Target, the nucleoid-associated protein Cphy_0047 from Bacteria, possibly one domain of it: MAKRGGFPGGNMPGNMNNLMKQAQRMQKQMEDKTKEMEEKQWEATAGGGAVTVTVSGKKEVVSVKLSKEVVDPDDIEMLEDLIVAATNEALRKMEEESASAMNSIAGGLGNFGGLGGLF
Starting binder, a 67-residue minibinder built from three helices: DERRLRAIAESLRRAAEAEGLPPSDPELYAFAEFVIDVVDRKGTDDPEYIRRFMERAVRILKRRARR

All structures and outcomes on this page are computed, not measured: they are what a structure prediction model expects, and real binding may differ.

The site on the target combines three kinds of surface. One is a helical face with greasy residues (M78, L82, V84, A85) next to acidic ones (E77, D81), with N88 further along. Another is an acidic patch made by E69, D72 and D75, with V70 beside it. The third is a flexible glycine stretch, G47 to G49, leading into A50. The starting binder meets this site with its helices 2 and 3. From helix 2, F31 rests on the target's G47, F34 sits among M78, D81, L82 and A85, D37 contacts A85, V38 contacts D81, R41 lies on V84, and K42 forms a salt bridge with D81. From helix 3, F53, R56 and I60 all reach M78. R56 also pairs with D75, I60 also touches V70, and R59 pairs with D75 too. R63 pairs with D72 and hydrogen-bonds to the backbone of E69, while R64 hydrogen-bonds to the backbone of G47 and G48.

The first mutant carries A30E and R41K, both in helix 2. In the starting design A30 only grazes the target's G48, and R41 lies against V84. The pair is predicted to be strongly damaging, so the starting design remains the best design so far. Neither new side chain gets a reliable position. A30E brings a negative charge to a binder that faces an acidic target, which may contribute, but the two mutations can't be separated.

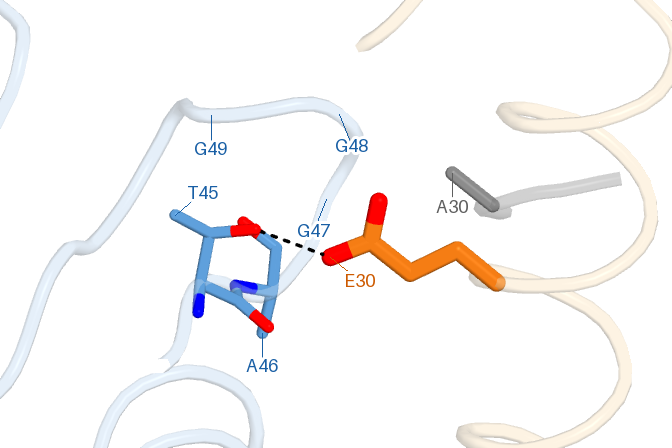
A30E near the target's T45, A46 and G47 to G49, with the old side chain in gray, the new one in orange and the target's residues in blue. Dashes in these pictures mark polar contacts in a single prediction; the discussion ignores those that don't recur across predictions.

The next mutant combines V38W in helix 2 with R64H in helix 3. V38 is a small greasy residue against the target's D81; R64 hydrogen-bonds to the backbone of G47 and G48 and lies along E69. This mutant ranks far worse, and the best design so far is unchanged. The model places neither new residue with confidence. Tryptophan is much bulkier than valine, and histidine is shorter than arginine and carries less positive charge, so either change could plausibly hurt.

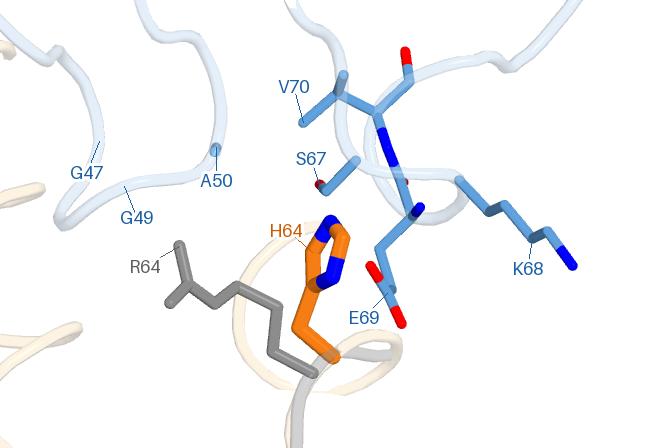
R64H, laid onto the earlier design's pose, near the target's G47, G49, A50, S67, K68, E69 and V70.

F34L and R56Y come together in the next mutant. F34 fills the greasy spot between M78, D81, L82 and A85 on the target, and R56 covers M78 while pairing with D75. The combination is predicted to be tolerated, ranking about level with the best design so far, which is kept. L34 now touches A46 and L82. Y56 still covers D75 and M78, and hydrogen-bonds to the backbone of V70. Elsewhere, K42 and Y49 gain contacts with D81 and M78, while D37 loses A85 and I60 loses M78. A likely reading is that leucine stays greasy and tyrosine offers both a ring and a polar group, so the losses are roughly balanced.

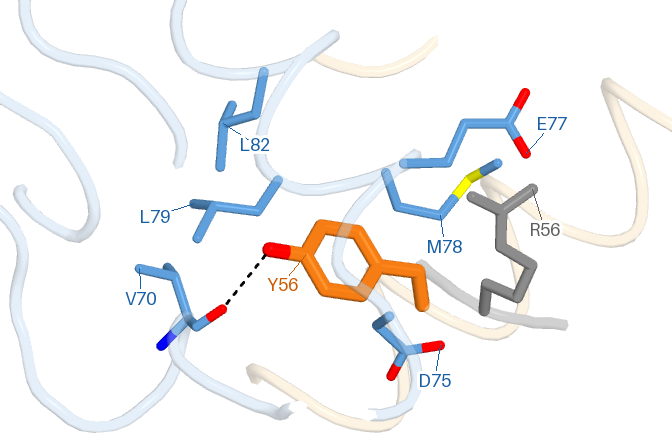
R56Y near the target's V70, D75, E77, M78, L79 and L82.

F31Y and R56E form the next pair. F31 rests on the target's G47; R56 again starts with its salt bridge to D75 and its cover over M78. The mutant is expected to be a far weaker binder, and the best design so far stays in place. No dependable position emerges for Y31 or E56. The charge reversal is the natural suspect, since glutamate would face D75 and E77 with like charge, but this mutant alone can't clear F31Y.

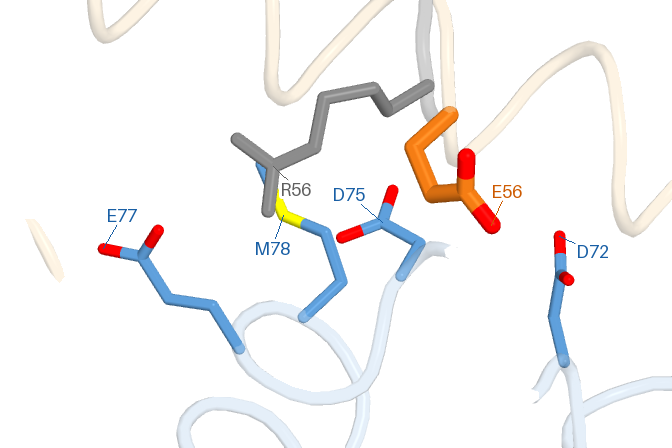
R56E near the target's D72, D75, E77 and M78.

Another mutant at the same two helix 2 and helix 3 positions as before pairs F34M with R56F. The old residues are the phenylalanine among M78, D81, L82 and A85, and the arginine that pairs with D75. This version ranks worse and isn't carried forward. The model is unsure where either new side chain goes. Phenylalanine can't replace arginine's charge next to D75, nor offer the polar group of tyrosine, which may be part of the cost.

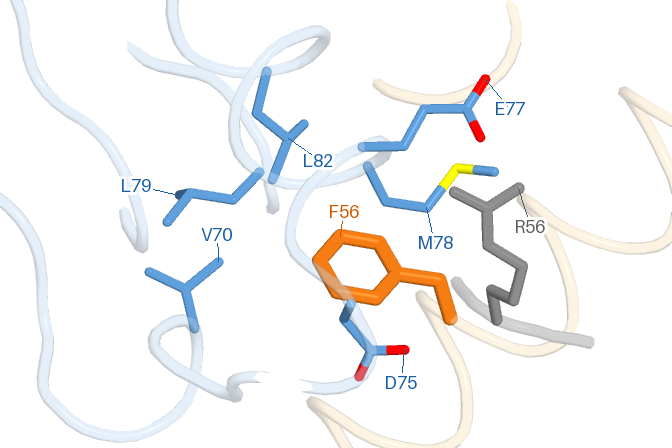
R56F near the target's V70, D75, E77, M78, L79 and L82.

F34W is then combined with R63H. F34 has the same greasy surroundings as before; R63 pairs with D72, packs on D72 and E69, and hydrogen-bonds to the backbone of E69. The result is predicted to be strongly damaging, and the best design so far holds its place. Neither replacement settles into a trusted position. Tryptophan is larger than the phenylalanine it replaces, and histidine gives a weaker positive charge beside acidic residues; both could matter.

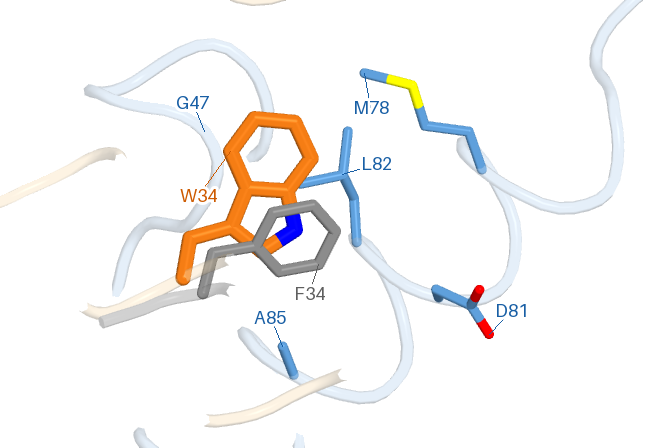
F34W near the target's G47, M78, D81, L82 and A85.

The following mutant has F34N and R63L. It swaps the ring against M78, L82 and A85 for a small polar group, and the arginine at D72 and E69 for a greasy side chain. It ranks worse than the best design so far, which is retained. Contacts for N34 and L63 can't be read with any confidence. Both mutations put a side chain of the opposite character where the old one suited its neighbors, a plausible reason for the drop.

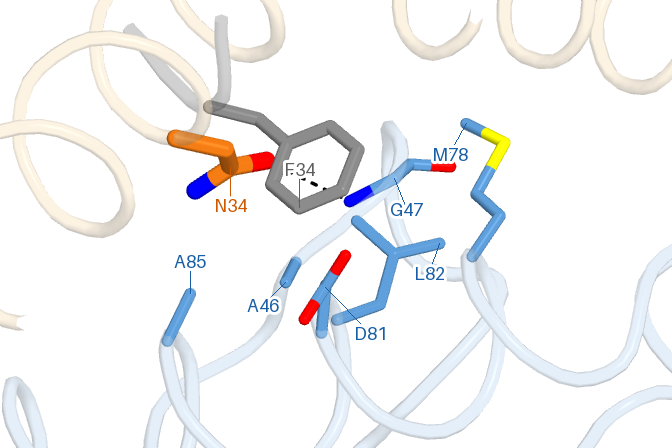
F34N near the target's A46, G47, M78, D81, L82 and A85.

F34K is tried with the same R63L. The starting contacts are therefore the same: F34 in its greasy spot, R63 on D72 and E69. This mutant ranks far worse, and it too is set aside. Again no trustworthy placement is available. Since R63L is shared with the previous mutant, the comparison isolates position 34: lysine is predicted to be more damaging there than asparagine. A full charge among largely greasy neighbors probably costs more than a neutral polar group, even with D81 close by.

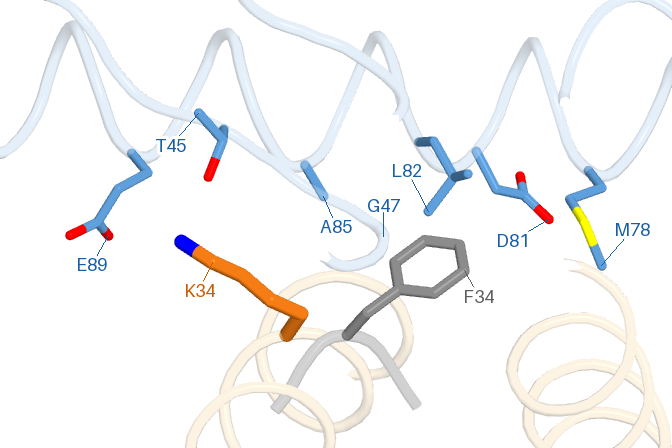
F34K near the target's T45, G47, M78, D81, L82, A85 and E89.

F34M returns in the next mutant, this time beside R67T in the loop at the binder's end. F34 has its usual four target neighbors, whereas R67 merely grazes E69. The pair is expected to be a much weaker binder, and the best design so far doesn't change. The positions of M34 and T67 are both uncertain. Methionine is greasy but lacks the ring, and threonine gives up a positive charge near E69. The contacts don't show which loss weighs more.

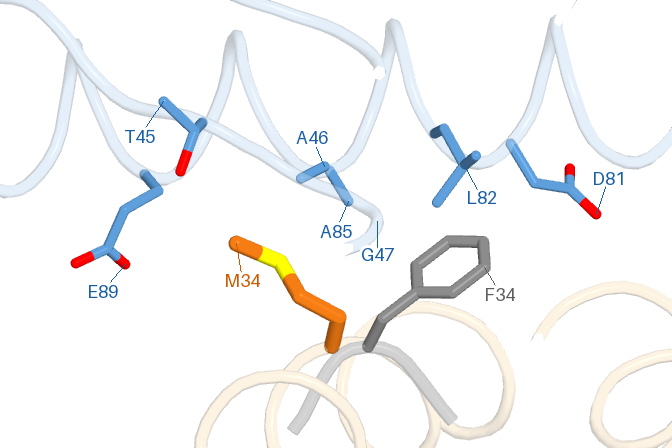
F34M near the target's T45, A46, G47, D81, L82, A85 and E89.

F31Y also reappears, now with I60Q. F31 rests on G47, and I60 touches V70 and M78. The mutant is predicted to be tolerated: it ranks about the same, and the best design so far is kept. Y31 still rests on G47, Q60 still covers V70 and M78, and R63 adds a hydrogen bond to the backbone of V71. Both new residues keep the old contacts, which probably explains the small effect. It also makes F31Y a less likely culprit in the earlier mutant with R56E, though not an impossible one.

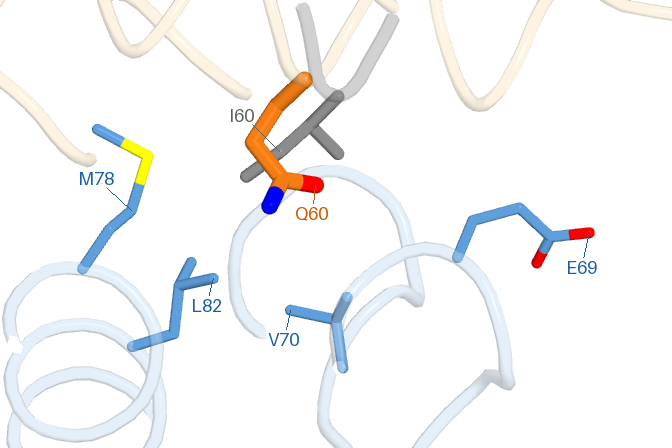
I60Q near the target's E69, V70, M78 and L82.

Two helix 3 arginines change at once in R56Q plus R63Y. R56 pairs with the target's D75, and R63 pairs with D72. The double mutant ranks far worse, leaving the best design so far as it was. The new contacts are too uncertain to interpret. The likely reason is electrostatic: two positive charges disappear from the part of the binder that faces the acidic patch.

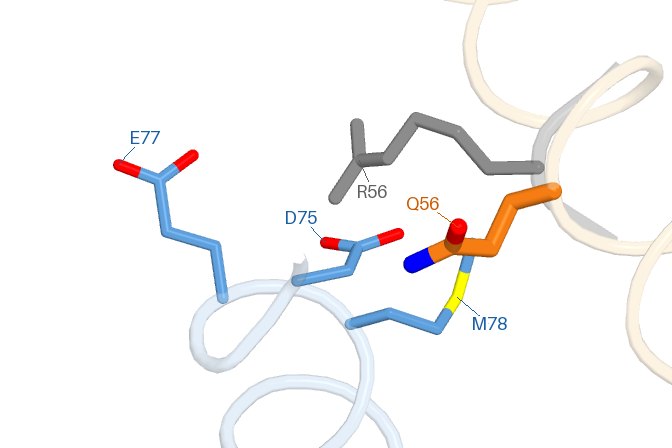
R56Q, laid onto the earlier design's pose, near the target's D75, E77 and M78.

F34N is tested again, now with R56K. The first removes the ring from among M78, D81, L82 and A85; the second keeps a positive charge opposite D75. The mutant is predicted to be damaging, though not drastically, and it isn't adopted. Neither N34 nor K56 has a position worth relying on. Asparagine ranks worse with both partners it has had, which fits a poor match between a polar group and a greasy spot, while R56K can't be judged alone.

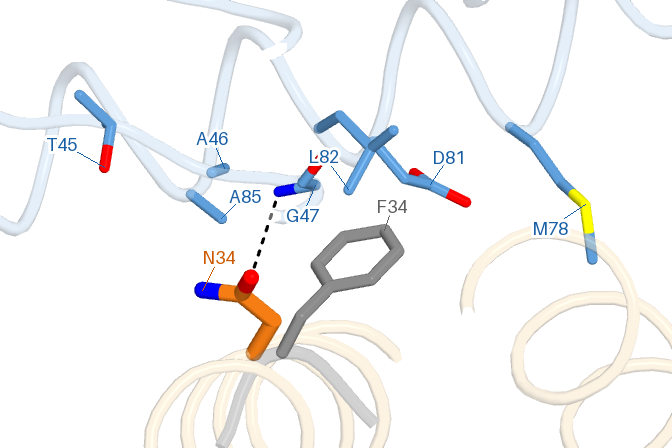
F34N near the target's T45, A46, G47, M78, D81, L82 and A85.

R41H and R64N come next. R41 lies on V84 from helix 2, and R64 reaches the backbone of G47 and G48 from helix 3 while packing on E69. Together they are expected to give a far weaker binder, and the best design so far remains. The model offers no firm contacts for either replacement. Both mutations reduce positive charge against an acidic target, and asparagine is also much shorter than arginine, so its reach to the glycine stretch may be lost.

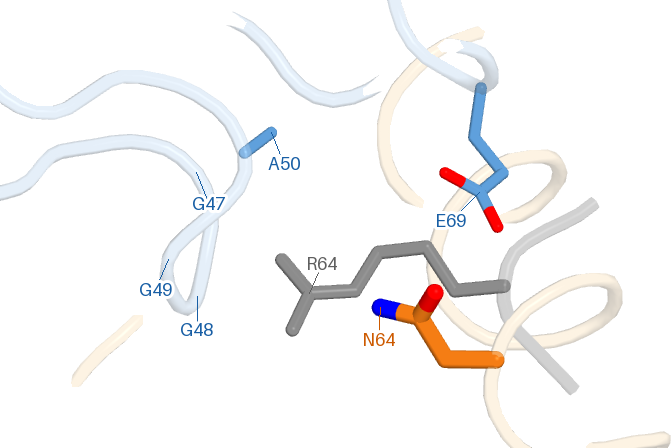
R64N near the target's G47, G48, G49, A50 and E69.

K42R and F53V make up the next mutant. K42 forms a salt bridge with D81, and F53 covers M78. The mutant ranks about level with the best design so far, so it's neutral and not carried forward. R42 now pairs with both E77 and D81, while V53 has no lasting contact with the target. R56 also packs on E77, and R64 gains a salt bridge with E69. The extra charge pairing may offset the lost cover over M78.

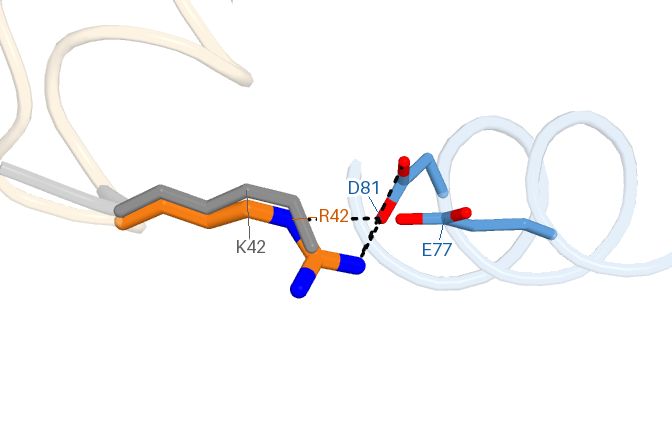
K42R near the target's E77 and D81.

E48A and R67Q sit away from the center of the interface. E48, in helix 3, has no steady contact with the target, and R67 only grazes E69. The mutant is predicted to be strongly advantageous, ranks far better, and becomes the best design so far. A48 and Q67 make no steady contacts themselves. Around them, F31 adds G48, F34 moves from M78 to G47, and Y49 reaches M78, while D37 and V38 lose A85 and D81. These contacts don't explain so large a gain, nor do they show which mutation matters.

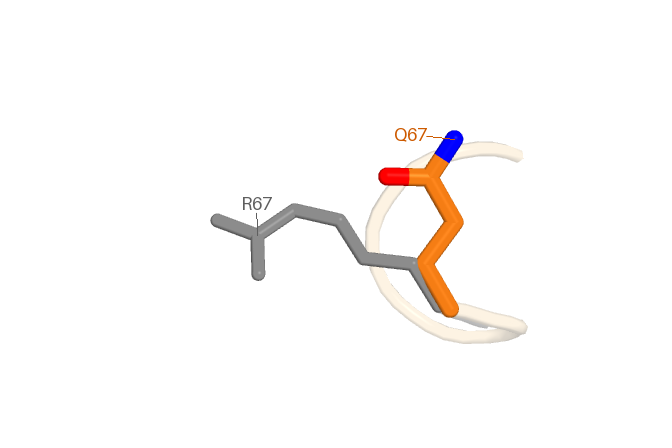
R67Q, with the old binder laid onto the new pose; no target residue is close enough to be drawn.

Building on that design, F53L and A57S both fall in helix 3. F53 now touches G47 and M78, and A57 touches nothing steadily. The mutant ranks better and becomes the best design so far. L53 keeps M78, and S57 just grazes it. The whole pose shifts: F34 returns to M78, D37 to A85 and V38 to D81, while F31 loses G48, F34 loses G47 and Y49 loses M78. The smaller leucine may allow this closer fit of helix 2, but A57S could also contribute.

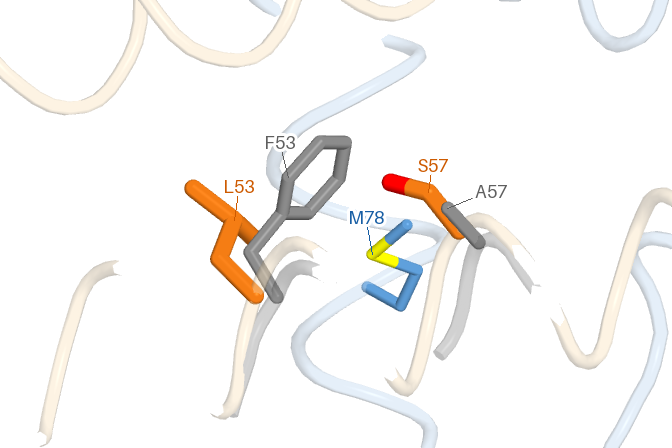
F53L and A57S near the target's M78, with the old binder laid onto the new pose.

R14E in helix 1 is paired with R59K in helix 3. R14 doesn't touch the target, and R59 now only grazes D75. The mutant is tolerated, ranking about the same, so it isn't carried forward. E14 and K59 have no steady target contacts. Little was at stake at either position, which fits the flat result.

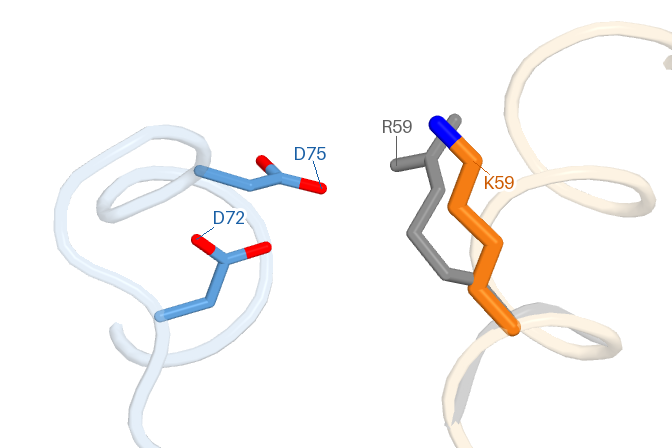
R59K near the target's D72 and D75.

The best design overall is therefore the one with E48A, R67Q, F53L and A57S, predicted to be a far stronger binder than the start.

Final design: DERRLRAIAESLRRAAEAEGLPPSDPELYAFAEFVIDVVDRKGTDDPAYIRRLMERSVRILKRRARQ

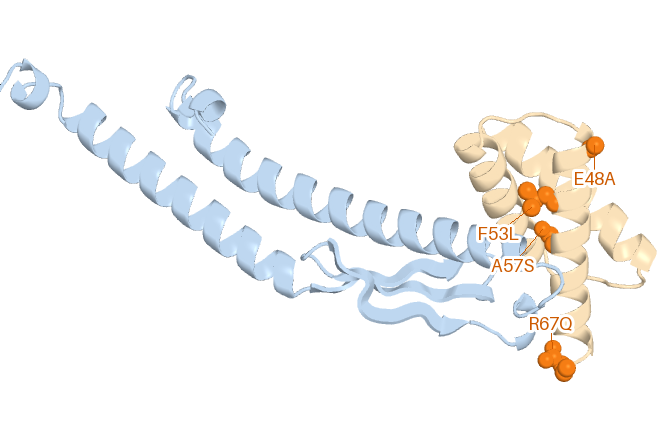
The whole final complex, with the target in pale blue, the binder in pale orange and the side chains that differ from the start as orange spheres.

In its predicted interface, F34 again sits among M78, D81, L82 and A85, with L53 and I60 also on M78. R41 and K42 both pair with D81, and K42 also with E77. R56 pairs with D75 and E77, R63 with D72, and R64 with E69.

Overall, the predictions favor a greasy helix 2 and helix 3 surface framed by positive charge. Position 34 wants a greasy side chain, best kept as phenylalanine: leucine is tolerated alongside R56Y, while methionine, tryptophan, asparagine and lysine all appear in mutants that rank worse, lysine below asparagine in the one direct comparison. Position 53 needs only modest greasy bulk, and leucine is part of the best design. Position 31 accepts phenylalanine or tyrosine on the glycine stretch, and position 60 accepts isoleucine or glutamine.

Opposite the acidic residues, the predictions favor keeping arginine at 41, 56, 63 and 64, and lysine or arginine at 42. Every replacement tried at 41, 63 and 64 falls in a mutant that ranks worse, though always with a partner that may share the blame. Position 56 tolerates tyrosine beside F34L, but glutamate is best avoided there. Adding negative charge at 30 or bulk at 38 also looks risky, with the same doubt. Finally, residues outside the contact area deserve testing: E48A with R67Q gives the largest predicted gain, for reasons the contacts leave open.